# Mutations in a minibinder against an SCO family protein

Target, an SCO family protein from Pseudomonadota (possibly a single domain of it): MALTSEAARRLDIAAAPRVLPDVPLYDQTSAKLQLSDYRGAPVVLEFIYTTCPDVCLTLGTAFERLDAVLPPGVPLLSLSFDPADGPRRLGWFANRHGAEAPHWRVAGVEDPKARAALLERAGVVVIPDGAGGFVHNAGLYLIDGKGRLSRVFDPEDTNGVLDALLFIEG

Starting design, an 86-residue minibinder: MTKQEALEKIKESLVEYNKNNPLDLTEDELLEVLDERRDSIGGPEFSFDEDIQYEIEAVFTRKDGSYVWYYFSVSKDGEVTIEKLN

Modelled complex:
């Protein structure tokens, strides 16, 4: 059976969850933290850039739905891969969607090498579109309590995320 | 103006801004931070001021480990604005 690259990636992740590298983050409030600060509980992660008109609206809307229904102690993390997104731009995205730290952080990775390593390990492909934006394989990423990427869902599949949380190690 | 010209204007303004050394960093240290961020300079995305041509955000870490984020903008006339974010 032939699988698409994305379908194969998601099967591989589900069969063998991937430890994500610990990277320093900064969020919409200019606060610093480490990605490993989330260990001990599941976290739902998405990859965005603040000027994204279509896909990031879908991702932001998905996170608004999750924010309304997630159990206490399961935070949301919107992680920008655009190096131009500092706390001011992250704040505009956060305000647009009602994201409030610390439960829902909108964050970036300052160090370009750390950012690239995280994207590569998560299997996130980012291609500049020639018009100041990006094309990327959007999804909702479920990270378990040991900091392992365990599942990837389509951007609108908030039910899949909620169902998976029932069985997550964490 | 070009992105490189804007970066140079931001550097000049930052040096003047820091003349009483509120960042507790040398001039070379300040300029290196901006050089490392040069690929992050871009056009305004969320500004209502049509005179702004470029903007950049950068973090400066002091010797004691404290840090501050700044937003910089450059107008089409070359005027630089510096805003502390935290």
């Amino acid at each position: 059976m032939a699988l698409t690259s994305e379908a194969a990636r998601r099967l591989d992740i589900a069969a063998a969850p991937r430890v994500l590298p610990d990277v320093p983050l900064y969020d919409q409030t200019s606060a610093k933290l480490q990605l490993s600060d989330y260990r001990g509980a599941p976290v739902v992660l998405e990859f965005i850039y603040t000027t994204c008109p279509d896909v990031c609206l879908t991702l932001g809307t998905a996170f608004e739905r999750l924010d309304a229904v997630l159990p206490p102690g399961v935070p949301l993390l919107s992680l920008s891969f655009d190096p131009a997104d500092g706390p001011r731009r992250l704040g505009w995205f956060a305000n647009r969607h009602g994201a409030e730290a610390p439960h829902w952080r909108v964050a970036g990775v300052e160090d370009p090498k750390a950012r690239a390593a995280l994207l590569e390990r998560a299997g996130v492909v980012v291609i500049p579109d020639g018009a100041g934006g990006f094309v990327h394989n959007a999804g909702l990423y479920l990270i378990d309590g040991k900091g392992r990427l365990s599942r990837v869902f389509d951007p609108e599949d908030t039910n899949g995320v909620l169902d998976a949380l029932l069985f997550i190690e964490g | 103006m070009t992105k490189q010209e804007a970066l140079e204007k931001i550097k000049e303004s930052l040096v003047e801004y820091n003349k009483n050394n509120p960042l507790d960093l040398t001039e070379d240290e300040l300029l290196e931070v901006l050089d490392e961020r040069r690929d992050s300079i871009g056009g305004p995305e969320f500004s209502f001021d049509e005179d702004i041509q470029y903007e950049i955000e950068a973090v400066f870490t002091r010797k004691d480990g404290s840090y501050v984020w700044y937003y910089f903008s450059v107008s089409k006339d070359g005027e630089v604005t510096i805003e502390k974010l935290n």

The site centers on the target loop from Pro83 to Gly86 and the helix that follows, which carries Pro87, Arg88, Arg89 and Trp92. Target Tyr26, Ser30, Lys32, Thr50, Thr51 and Glu110 lie around it. The binder meets this surface with its second helix, its loops and its strands.

All structures and outcomes here are computed, and none is a laboratory measurement. Each step makes one mutation in the running best and is compared with it.

## Step 1: N86R

N86R, at the binder's C-terminus, is a large predicted loss. Binder Asn86 rests against target Ser30, whereas the arginine variant has no reliable pose. A long, charged side chain may fit poorly where a compact amide sits.

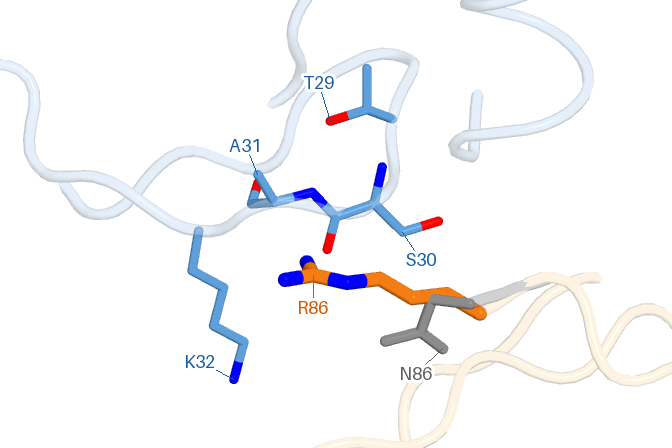
N86R laid onto the earlier pose near target Ser30 and Lys32, with the old side chain gray, the new one orange and target residues blue. Dashes in these pictures mark polar contacts in a single prediction; the text counts only contacts that most of the models share.

## Step 2: E57R

E57R, in the binder's first strand, ranks far lower in the prediction. Glu57 hydrogen-bonds to the backbone of target Gly86, Arg88 and Arg89 and lies against Pro87. Backbone NH groups at the start of a helix typically welcome a carboxylate. Arginine brings donors and positive charge instead, which may be why the model cannot place this variant confidently.

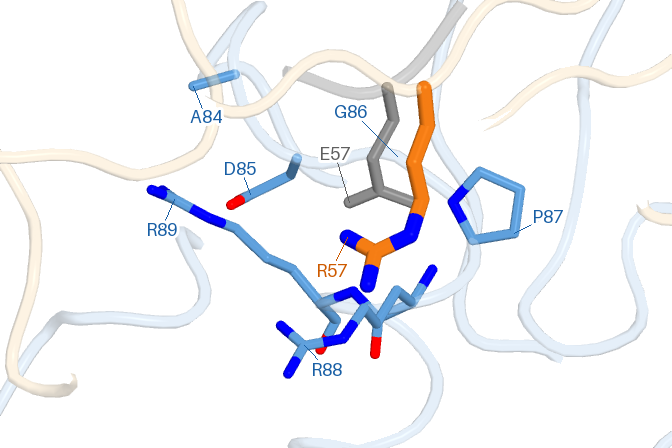
E57R overlaid on the earlier pose, beside target Ala84 to Arg89.

## Step 3: E57Q

With E57Q, the binder is much less likely to bind, by the model, and no dependable pose emerges. Glutamine keeps glutamate's length but swaps an oxygen for an NH2 and loses the charge. Shape alone therefore seems insufficient to hold the target backbone around Arg88.

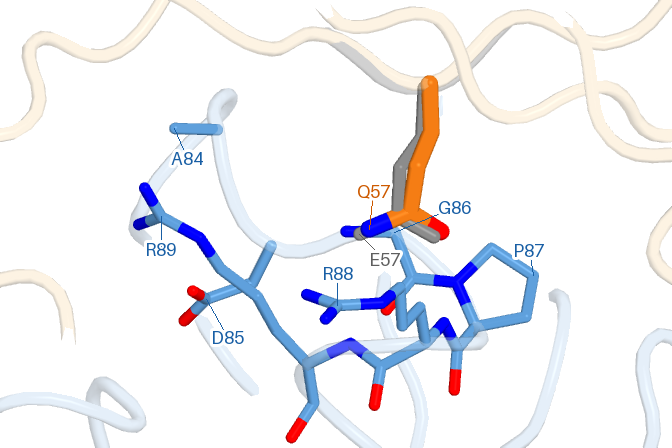
E57Q placed on the earlier pose, with target Ala84 to Arg89.

## Step 4: R37Q

R37Q, in the binder's second helix, comes out far behind in the prediction. Arg37 hydrogen-bonds to the backbone of target Pro83 and forms a salt bridge with Glu110. Glutamine is shorter and neutral, so it may lack both the reach and the attraction. Its complex is too uncertain to read.

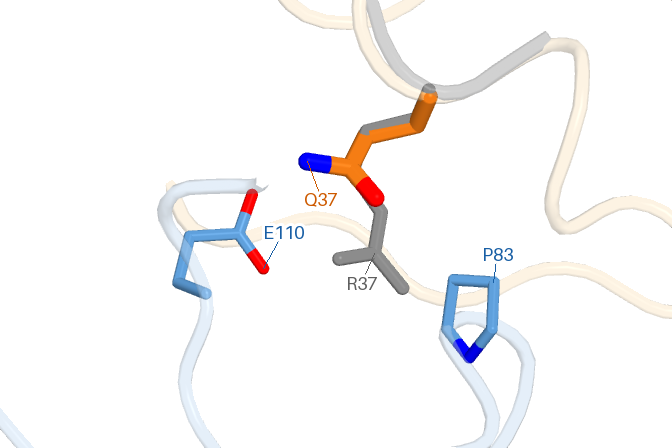
R37Q laid onto the earlier pose near target Pro83 and Glu110.

## Step 5: E55W

E55W, in the binder's first strand, is predicted to be very damaging. Glu55 forms salt bridges with target Arg88 and Arg89. Tryptophan replaces the complementary charge with a bulky ring, a plausible reason why the model finds no convincing arrangement.

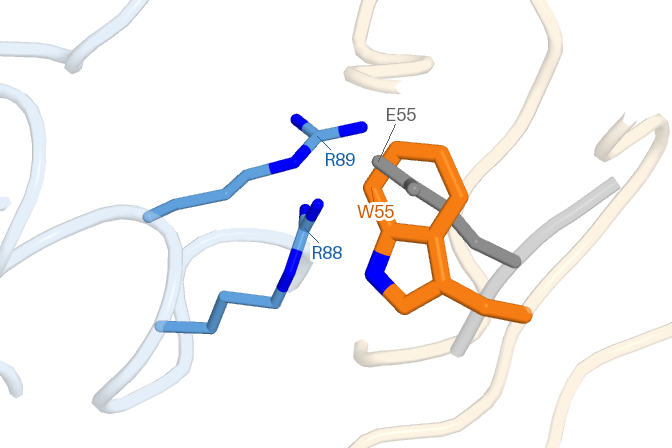
E55W overlaid on the earlier pose beside target Arg88 and Arg89.

## Step 6: E45P

E45P, in the loop after the binder's second helix, is a predicted gain and becomes the running best. Proline lies against target Thr51 and Arg89, just as glutamate does. Binder Ser40 trades its hydrogen bond to the target Pro83 backbone for packing on Ala84, and binder Trp69 exchanges target Ser30 for Gly86.

These contacts do not clearly explain the gain. Proline restricts the backbone, so it may steady the loop in a shape that suits the target.

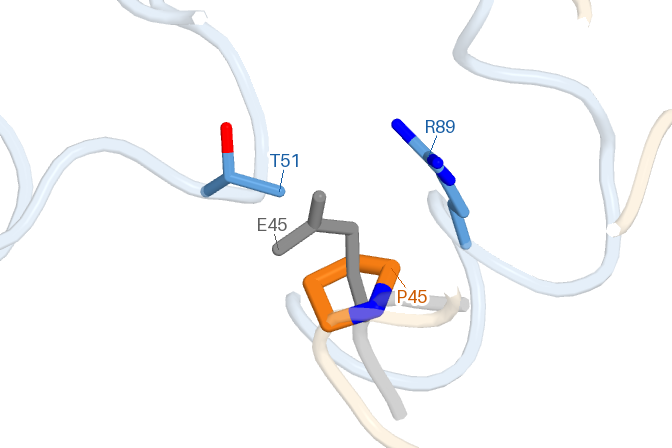
E45P with target Thr51 and Arg89.

## Step 7: E57I

E57I ranks far below the Pro45 design in the prediction and yields no trustworthy pose. Isoleucine suits a strand, but its hydrocarbon side chain cannot accept the hydrogen bonds that binder Glu57 takes from the backbone of target Gly86, Arg88 and Arg89.

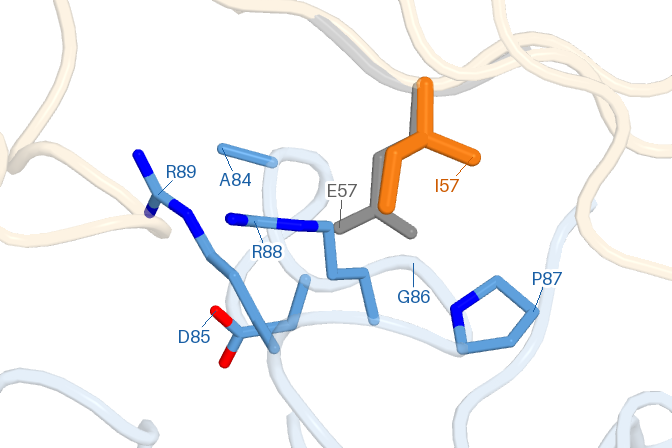
E57I laid onto the earlier pose, with target Ala84 to Arg89.

## Step 8: R37Y

The model makes R37Y much less likely to bind. Tyrosine keeps a hydrogen bond to the target Pro83 backbone and packs on Ala84, but the salt bridge to Glu110 is gone. Binder Phe46 picks up target Arg88, while Ser40 leaves target Ala84 and Pro45 leaves target Thr51 and Arg89. Keeping the hydrogen bond is apparently not enough when the charge and the neighboring fit change.

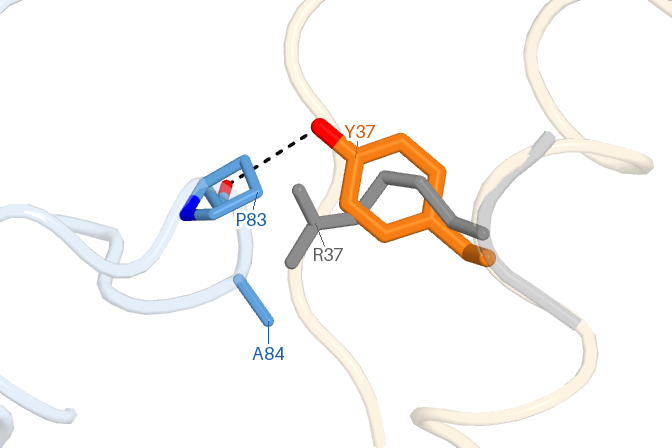
R37Y near target Pro83 and Ala84, with the old binder laid onto the new pose.

## Step 9: R37P

A large predicted loss follows R37P, and the binder's placement becomes uncertain. Proline can reproduce neither arginine's hydrogen bond to target Pro83 nor its pairing with Glu110. It may also distort the binder helix.

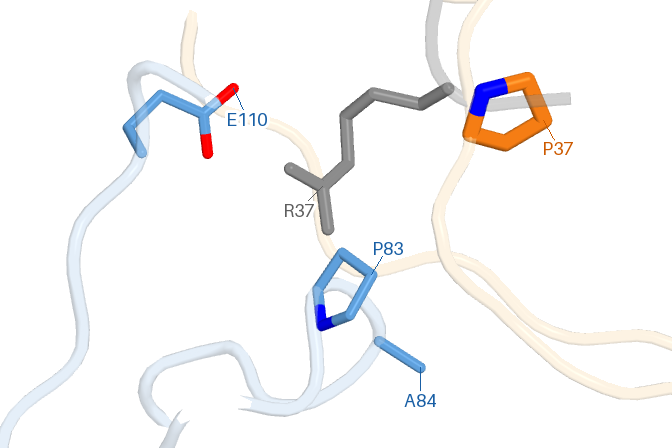
R37P on the earlier pose, with target Pro83, Ala84 and Glu110.

## Step 10: V59H

V59H, in the binder's first strand, comes out behind in the prediction. Histidine packs against target Glu110 as valine does, and binder Trp69 regains target Ser30, so the contacts do not account for the loss. Valine's strong preference for strands may contribute.

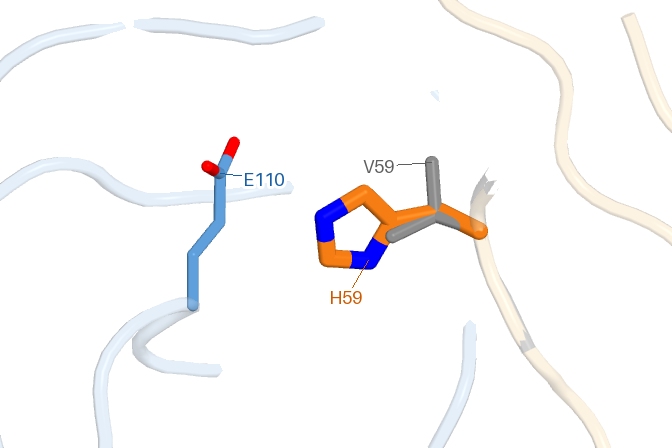
V59H beside target Glu110.

## Step 11: E55D

E55D is predicted to be advantageous and joins Pro45 in the running best. In the Pro45 design, binder Glu55 pairs only with target Arg89, and aspartate keeps that salt bridge with a shorter side chain.

The surroundings shift. Binder Pro45 adds packing on target Thr50 and Trp92, and binder Phe48 meets target Arg88. Binder Phe46 gives up target Thr50 and Thr51, and Trp69 leaves target Gly86. The shorter acid may let the loop settle more favorably while preserving the charge pair.

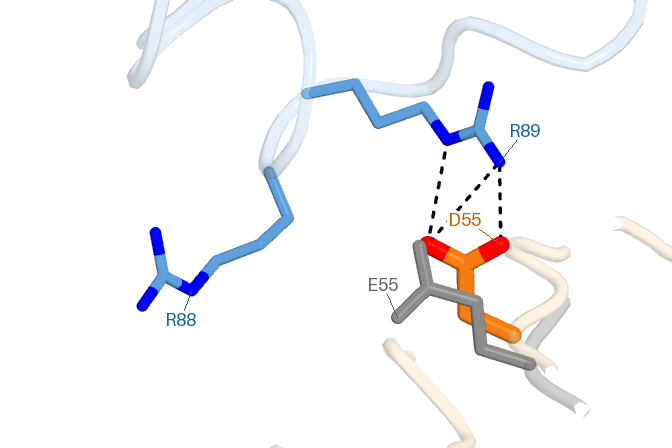
E55D with target Arg88 and Arg89.

## Step 12: E57F

E57F ranks far lower than the Pro45/Asp55 design, with no credible predicted pose. Phenylalanine offers surface for packing on target Pro87, but it has no acceptor for the backbone that binder Glu57 engages. Bulk does not appear to substitute for that polar fit.

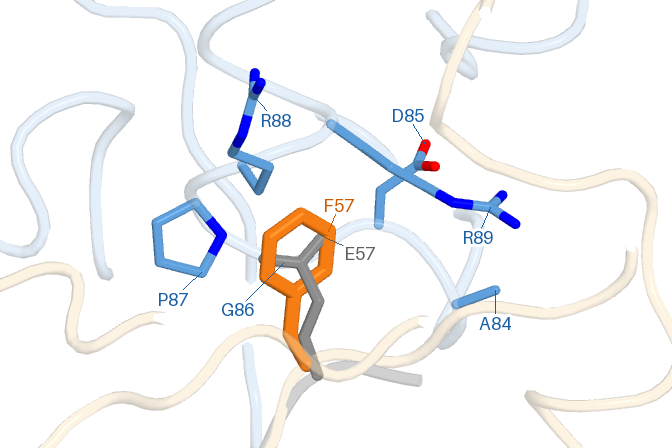
E57F overlaid on the earlier pose, beside target Ala84 to Arg89.

## Step 13: P45E

P45E restores the starting residue and is predicted to be severely damaging. Binder Pro45 nestles against target Thr50, Thr51, Arg89 and Trp92, while glutamate only grazes Ala131 and Gly132. Binder Gly43 loses its backbone hydrogen bond to target Arg89, Ser40 leaves target Ala84 and Phe48 leaves target Arg88, although Arg37 gains packing on target Glu110.

The loop seems to be displaced. Since Glu45 does reach the site in the starting design, the benefit of Asp55 probably depends on having Pro45.

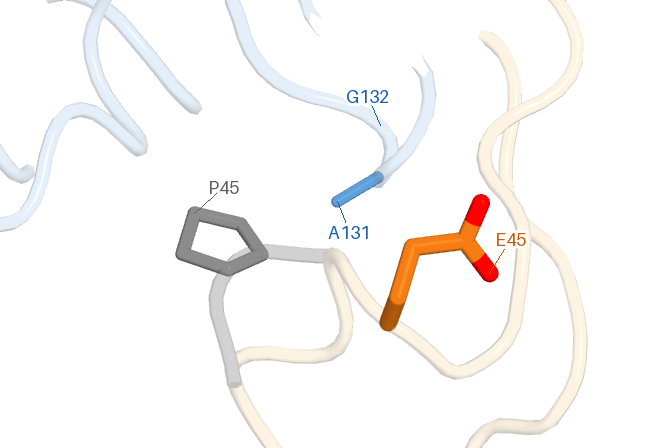
P45E near target Ala131 and Gly132, with the old binder laid onto the new pose.

## Step 14: N86H

N86H falls far behind in the prediction. Histidine still touches target Ser30, but binder Ser40 loses target Ala84 and Pro45 loses target Thr50. These modest changes hardly explain so large a drop. As with arginine, a larger terminal residue may disturb how the binder sits.

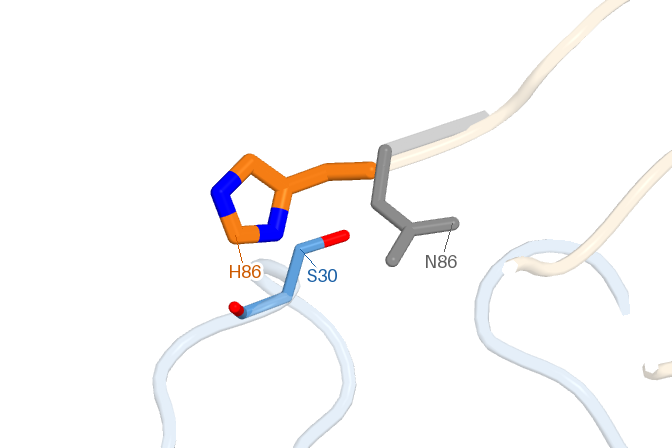
N86H beside target Ser30, with the old binder laid onto the new pose.

## Step 15: R37F

R37F is a large predicted loss and leaves the pose unresolved. In the running best, binder Arg37 retains its hydrogen bond to the target Pro83 backbone, though no longer the salt bridge to Glu110. Phenylalanine offers neither a side-chain donor nor a positive charge.

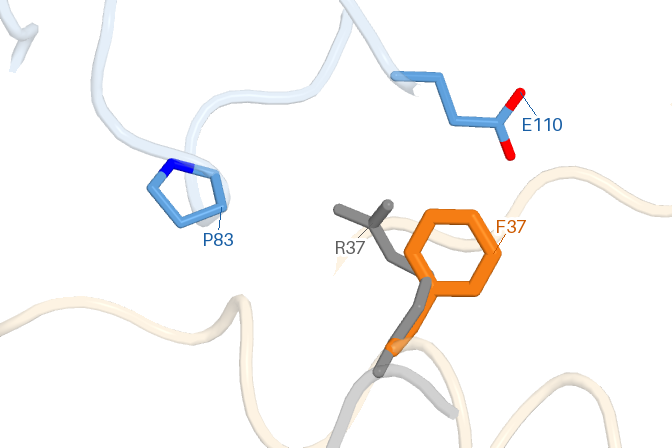
R37F laid onto the earlier pose near target Pro83 and Glu110.

## Step 16: E57N

By the model, E57N is far less likely to bind. Asparagine still packs on target Gly86 and Pro87, but it loses glutamate's backbone hydrogen bonds and its packing on Arg88. Binder Ser40 also leaves target Ala84, and binder Asn86 leaves target Ser30. Together with the glutamine result, this suggests that an amide cannot stand in for the carboxylate.

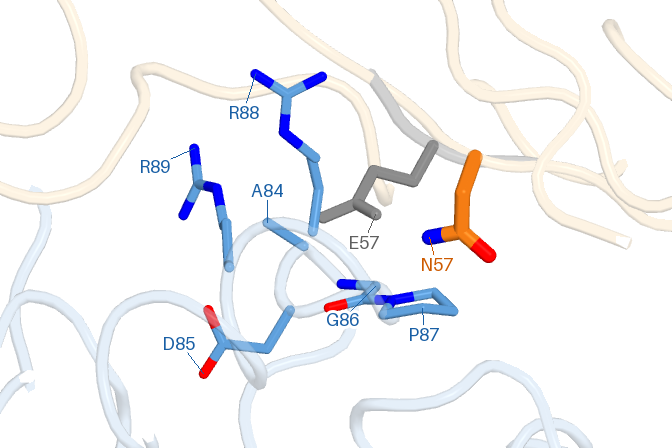
E57N with target Ala84 to Arg89.

## Step 17: G42Q

G42Q, in the loop after the binder's second helix, ranks much lower in the prediction. Glycine scarcely reaches target Arg89, whereas glutamine packs on both Ala84 and Arg89. Binder Phe46 gains target Trp92, but Pro45 loses target Thr50 and Phe48 loses target Arg88. Despite the added contact, the loop may need glycine's small size or backbone freedom.

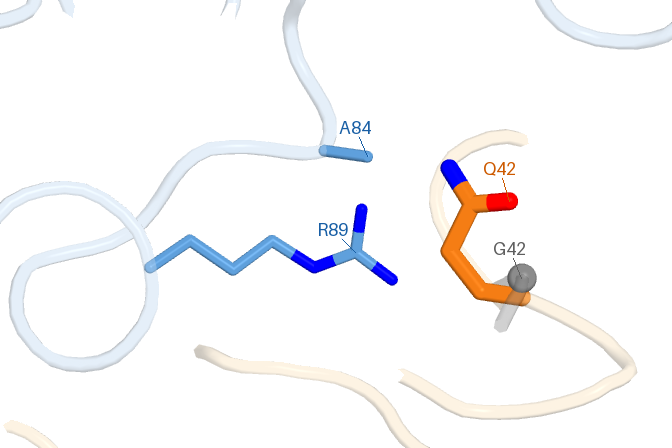
G42Q with target Ala84 and Arg89.

## Step 18: R37S

R37S comes out far behind, and the model settles on no firm pose. Serine can donate a hydrogen bond, but it is uncharged and probably too short to reach the target Pro83 backbone as binder Arg37 does.

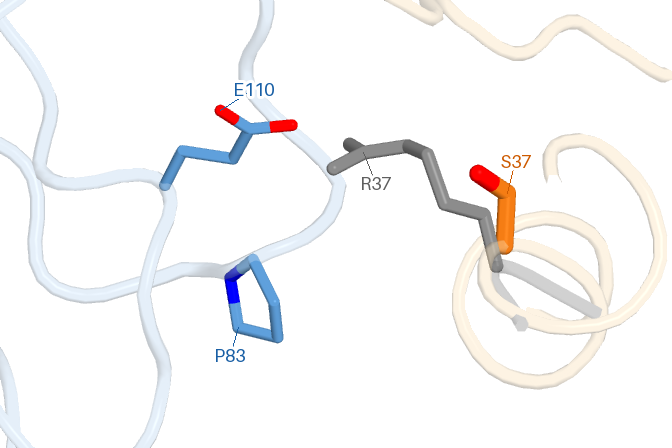
R37S overlaid on the earlier pose near target Pro83 and Glu110.

## The resulting design

The best design overall carries E45P and E55D: MTKQEALEKIKESLVEYNKNNPLDLTEDELLEVLDERRDSIGGPPFSFDEDIQYDIEAVFTRKDGSYVWYYFSVSKDGEVTIEKLN

It ranks far above the starting design in the prediction, and its interface is modelled with confidence.

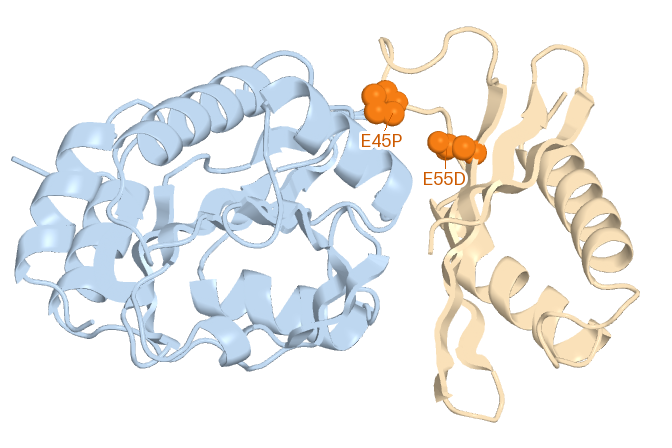
The whole final complex, with the target pale blue, the binder pale orange and the side chains changed by E45P and E55D as orange spheres.

## What this target wants from a binder

The predictions favor acidic side chains at the start of the target's arginine-bearing helix. Binder Glu57 holds the backbone of target Gly86, Arg88 and Arg89, and the basic, amide and hydrophobic replacements tried all rank far lower. At binder position 55, aspartate is the preferred partner for target Arg89, at least alongside Pro45. Binder Glu83, which is not varied, pairs with target Arg88 in the final model.

At binder position 37, the predictions favor arginine, a long, charged donor facing the target Pro83 backbone. In the loop, they favor glycine at 42 and proline at 45, the latter lying against target Thr50, Thr51, Arg89 and Trp92. Binder Phe48, Trp69, Tyr71 and Leu85 supply packing around target Pro87 and Arg88, though no step tests them.

The changes to avoid, by the model, are removing the charge at binder positions 37, 55 or 57, adding bulk at 42, 59 or 86, and returning position 45 to glutamate. A mutation that keeps or adds local contacts can still be a predicted loss, so the fit of the whole interface needs checking each time.